The target is a DUF3104 domain-containing protein from Synechococcaceae.

Target sequence: MACFETDPAVEPLRRANPNRYKEVKAGHLAVVAGVGRPWFIGRVGEVIPLPHHRTPAFVHLINVDSGDVERVPARWIVELMACKA

Starting minibinder sequence: SNYTNALVDIFNAVDTLFIATASGKADMSDKELRDTEKAYKRGLRFYKKFKKEVKASSGEEGEVLRARLAIVEHAIAKFKKHLKRLLTLMALQ

All structures and binding changes described here come from computation on predicted interfaces, and none is measured.

The first candidate makes the swaps T4G and D15Q in the starting binder, and the predicted effect is neutral. On the binder's first helix, Asp15 forms a salt bridge with target Arg43, whereas Gln15 lies against that arginine and hydrogen-bonds to it, which may compensate for the lost charge pair. Gly4 only grazes target Met81. The starting design remains the running best.

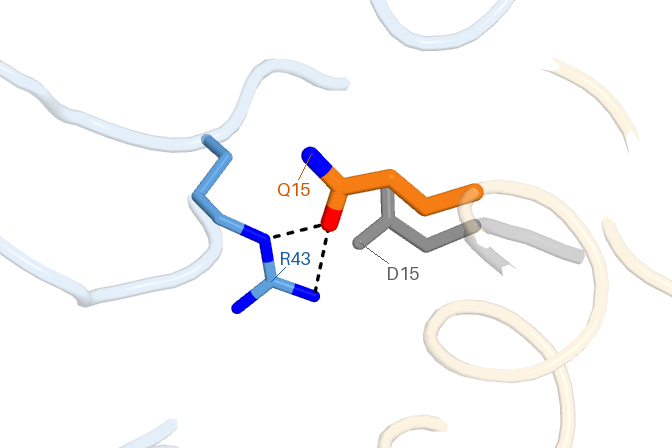
D15Q beside target Arg43, with the old side chain in gray, the new one in orange and target residues in blue. The close-ups each come from a single predicted structure, whose polar contacts are dashed; the text goes by what most predictions agree on, which may be fewer bonds.

With T4W and V64W, the binder comes out behind in the prediction. Trp4 rests on target Met81, and on the third helix Trp64 presses against target Pro12 and Ala16, which valine only brushed. These added contacts do not explain the decline, and neither swap is kept.

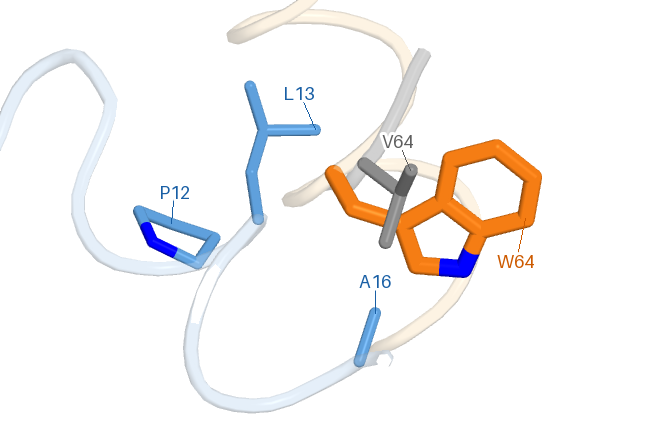
V64W with target Pro12, Leu13 and Ala16.

Pairing V8I with E63H leaves the prediction level. Binder His63 stays against target Pro12 but lacks the salt bridge that Glu63 made with target Arg15. Binder Glu60 takes up that pairing, possibly covering the loss. Ile8 gives up a faint contact with target Met81.

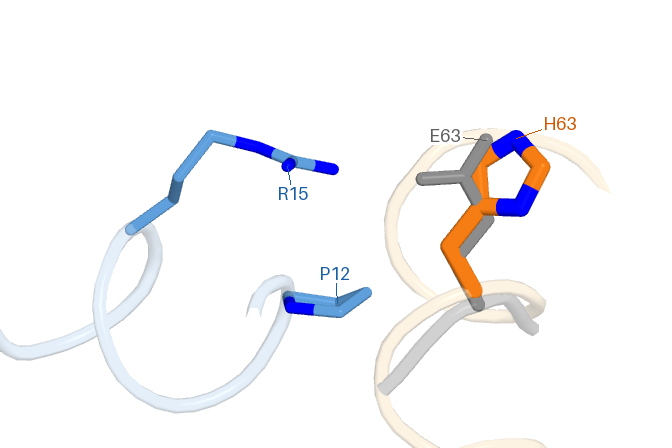
E63H next to target Pro12 and Arg15.

The predicted effect of F11R with R68E is neutral. Binder Phe11 covers target Leu29 and Ile41, of which Arg11 retains only Leu29. Binder Glu68 still meets target Leu13, but puts a negative charge near target Glu79, where Arg68 formed a salt bridge. Both changes look unfavorable, so the contacts do not readily account for the tie.

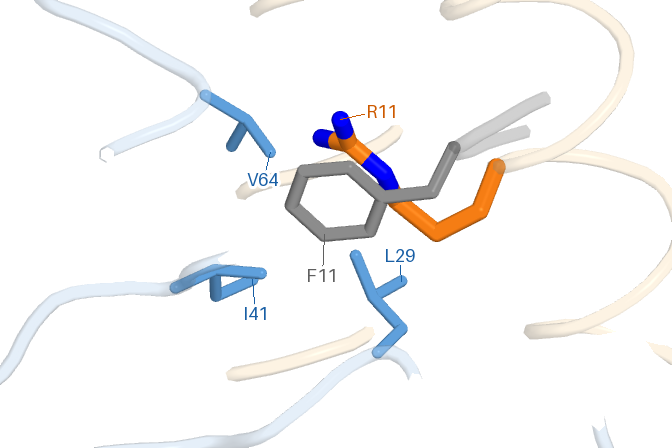
F11R among target Leu29, Ile41 and Val64.

On its own, E63M comes out even with the running best. Methionine preserves the contact with target Pro12 and drops the salt bridge to target Arg15. No replacement appears, which suggests that this charge pair adds little, as is common for salt bridges exposed to water.

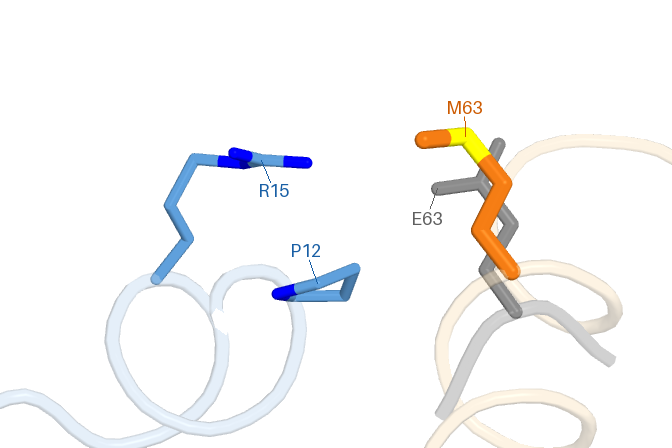
E63M with target Pro12 and Arg15.

E63H, now made alone, also has a neutral predicted effect. Binder His63 lies against target Pro12, joined there by binder Val64, and binder Glu60 again pairs with target Arg15. Position 63 appears tolerant of different chemistries, and the starting design is still the running best.

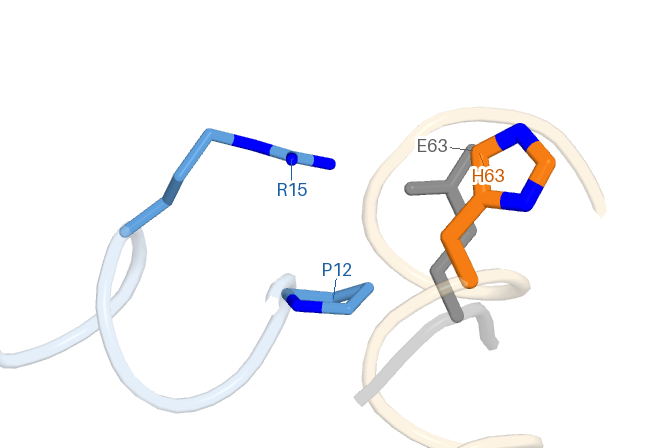
E63H shown against target Pro12 and Arg15.

The candidate carrying D9I and D15I comes out ahead in the prediction. Binder Ile15 exchanges the salt bridge to target Arg43 for glancing contacts with target Arg43 and Val64, while position 9 has no stable contact before or after. Elsewhere, binder Asn12 meets target Cys83 and binder Val64 meets target Pro12. Aspartate is a poor helix former, so removing two may steady the first helix, but neither swap can be credited separately. Both enter the running best.

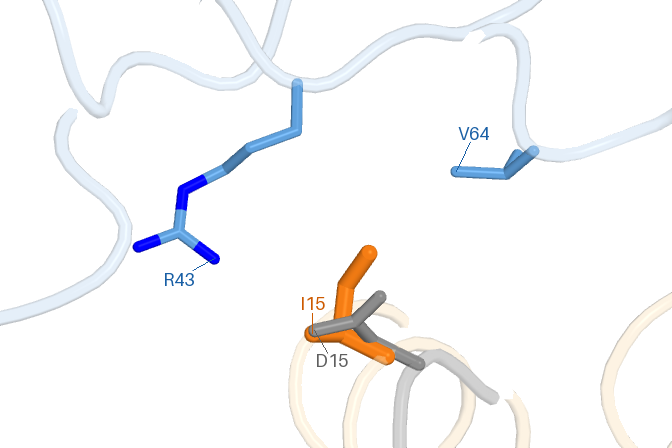
D15I near target Arg43 and Val64.

For F11R combined with F18I, the predicted effect is negative. In the running best, binder Phe11 sits among target Leu29, Ile41, Arg43, Val64 and Cys83. Arg11 adds a salt bridge to target Asp65 but loses Arg43 and Cys83, and Ile18 gives up the contacts of Phe18 with target Ile62 and Gly67. Poorer coverage of this largely nonpolar surface is a plausible cause, although F11R was tolerated in its earlier pairing and cannot take the blame alone.

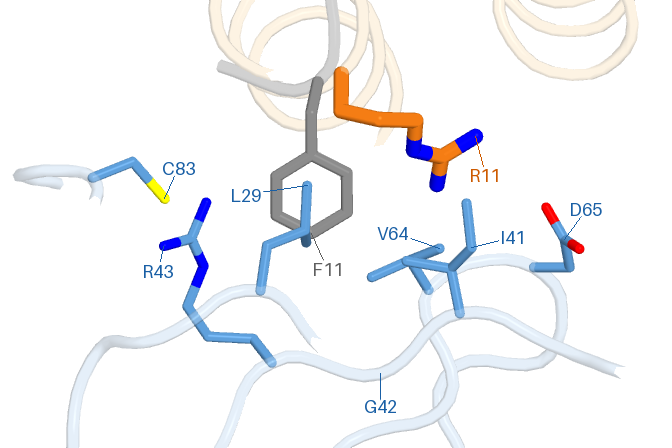
F11R surrounded by target Leu29, Ile41, Arg43, Val64, Asp65 and Cys83.

V8N alone puts the binder behind in the prediction. Binder Val8 now spans target Met81 and Cys83, whereas Asn8 reaches only Met81. Binder Asn12 also loses its hold on Cys83, including a hydrogen bond to the backbone. A nonpolar side chain seems better suited to these sulfur-containing neighbors than a polar amide.

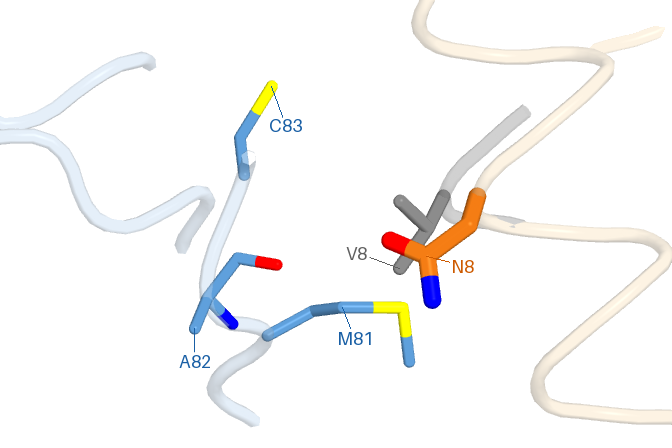
V8N alongside target Met81, Ala82 and Cys83.

Together, Y3F and N12F have a strongly negative predicted effect. Binder Phe3 still lies against target Glu79 and Met81, but lacks the hydroxyl through which tyrosine bonded to Glu79. Phe12 cannot reproduce the hydrogen bond from Asn12 to the backbone of target Cys83, and only skims target Lys84 and Ala85. Lost hydrogen bonding probably matters, though the share of each swap is unresolved.

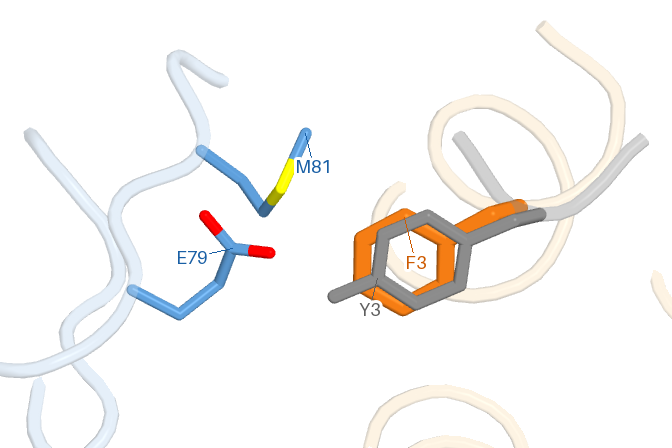
Y3F with target Glu79 and Met81.

The next candidate combines L7F and R68P, and comes out far behind in the prediction. Binder Leu7 had contacted target Leu29 and Met81, while binder Arg68 lay along target Leu13 and paired with Glu79. The variant cannot be placed reliably on the target, so its contacts are unknown. Proline may disrupt the third helix, and phenylalanine may be too large for its site.

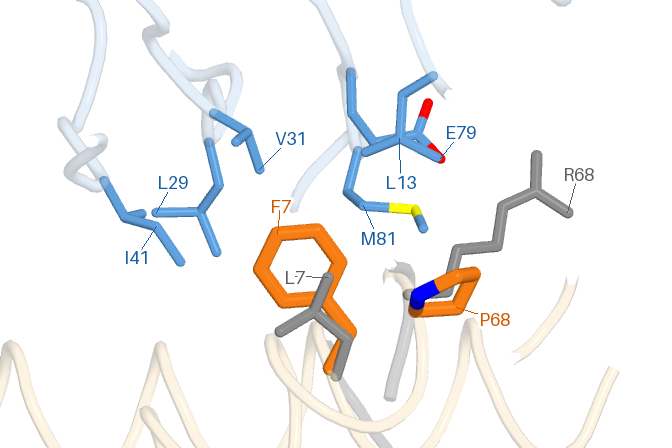
L7F and R68P with target Leu13, Leu29, Val31, Ile41, Glu79 and Met81.

When I15E accompanies I71V, the predicted effect is positive. Binder Glu15 restores a salt bridge to target Arg43, using a residue that is longer than aspartate and more comfortable in a helix. Binder Val71 keeps target Val31 and Trp39 as neighbors and trades Val10 for Ile41. Binder Asn12 also gains a hydrogen bond to Arg43. The benefit could come from the polar network, the altered nonpolar fit or both, and the two swaps are carried forward.

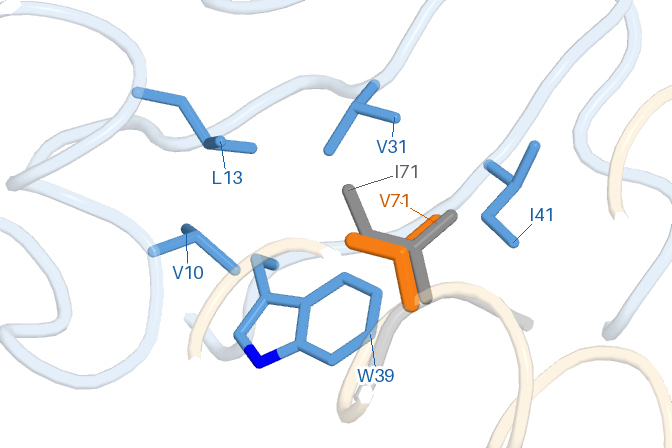
I71V among target Val10, Leu13, Val31, Trp39 and Ile41.

The single swap F18R comes out ahead in the prediction. Where binder Phe18 touched only target Gly67, Arg18 runs along the target loop from Asp65 to Gly67 and hydrogen-bonds to the backbone of target Val64. Binder Val14 now meets that valine, and binder His82 shifts its hydrogen bonding from there to target Asp65. A long, flexible hydrogen-bond donor apparently suits this polar loop, and Arg18 joins the running best.

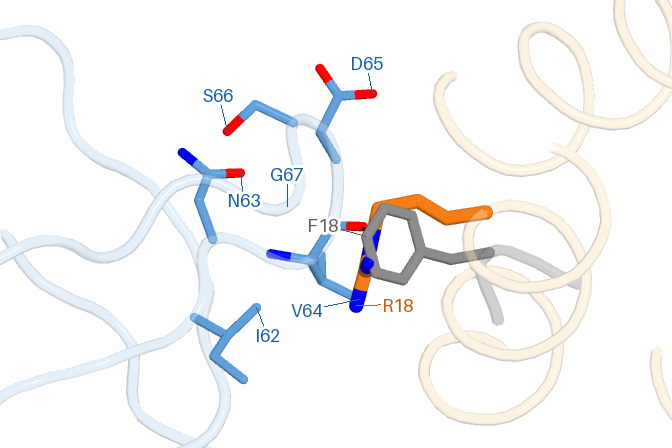
F18R beside the target segment from Ile62 to Gly67.

Introducing Y3W and V64Y has a negative predicted effect. Binder Trp3 stays against target Glu79 and Met81 but loses the hydrogen bond to Glu79. Binder Tyr64 makes its own bond to that glutamate and reaches target Leu13, which binder Arg68 no longer contacts. The result echoes the earlier candidates that removed Tyr3 or enlarged binder Val64, although neither change is ever tested alone.

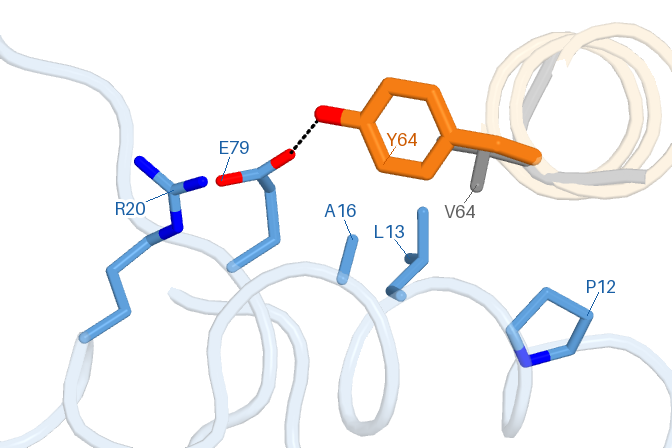
V64Y with target Pro12, Leu13, Ala16, Arg20 and Glu79.

V71W by itself leaves the binder far behind in the prediction. Tryptophan retains target Val31 and Trp39, loses Ile41, and extends to Leu13, Val78 and Glu79. Meanwhile binder Tyr3 no longer rests against target Glu79, binder Val14 leaves target Val64, and binder Glu63 parts from target Arg15. The large ring probably unsettles the seating of both helices, despite its own wider reach.

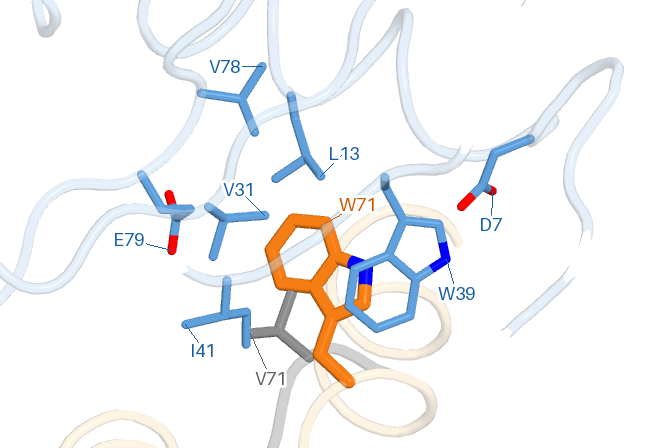
V71W amid target Leu13, Val31, Trp39, Ile41, Val78 and Glu79.

For R18Y paired with A67M, the predicted effect is strongly negative. Binder Tyr18 bonds to the backbone of target Gly67 but abandons the rest of the loop, and binder Lys81 and His82 lose their polar links to target Asp65. Binder Ala67 sat against target Pro12 and Leu13, whereas Met67 spreads over Ala9, Val10, Leu13 and Trp39. Either the loosened loop contacts or crowding at position 67 could be responsible, and neither swap is kept.

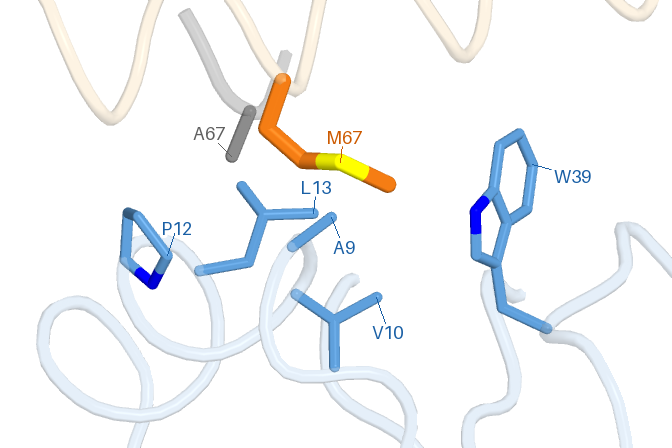
A67M with target Ala9, Val10, Pro12, Leu13 and Trp39.

The best design overall is the candidate that introduces F18R. It differs from the start by D9I, D15E, F18R and I71V, and comes out far ahead of it in the prediction, with a confidently modelled interface.

Final sequence: SNYTNALVIIFNAVETLRIATASGKADMSDKELRDTEKAYKRGLRFYKKFKKEVKASSGEEGEVLRARLAVVEHAIAKFKKHLKRLLTLMALQ

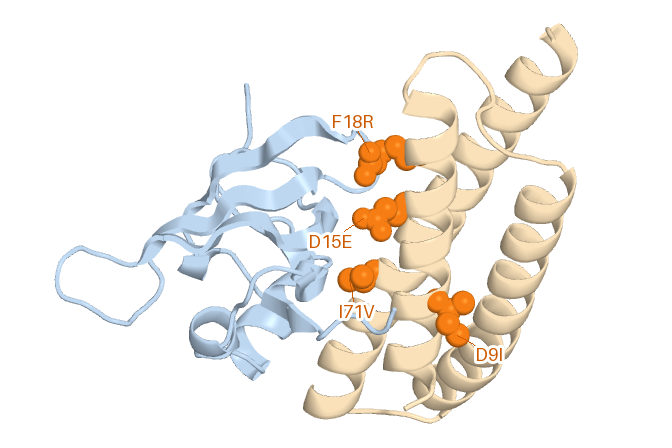
The whole final complex, with the target in pale blue, the binder in pale orange and side chains that differ from the start as orange spheres.

The predictions favor a binder whose first and third helices cover a nonpolar surface and make polar contacts around it. On the first helix, nonpolar Leu7 and Val8 meet target Met81, and aromatic Phe11 covers target Leu29, Ile41 and Val64. On the third, compact Val64 and Ala67 face the target helix bearing Pro12, Leu13 and Ala16, while binder Val71 and His74 rest against target Trp39 and Ile41.

Around this core, the favored design directs the hydroxyl of Tyr3 to target Glu79, and the amide of Asn12 and carboxylate of Glu15 to target Arg43. Binder Arg18, the only gain isolated by a single swap, joins Lys78, Lys81 and His82 in offering positive charge or hydrogen bonds to the target loop around Asp65. The salt bridge from binder position 63 appears dispensable.

The predictions most directly disfavor tryptophan at binder position 71 and asparagine at 8. Paired swaps also caution against bulky residues at 64 or 67, proline within the third helix, and replacing the hydrogen-bonding side chains of Tyr3, Asn12 or Arg18.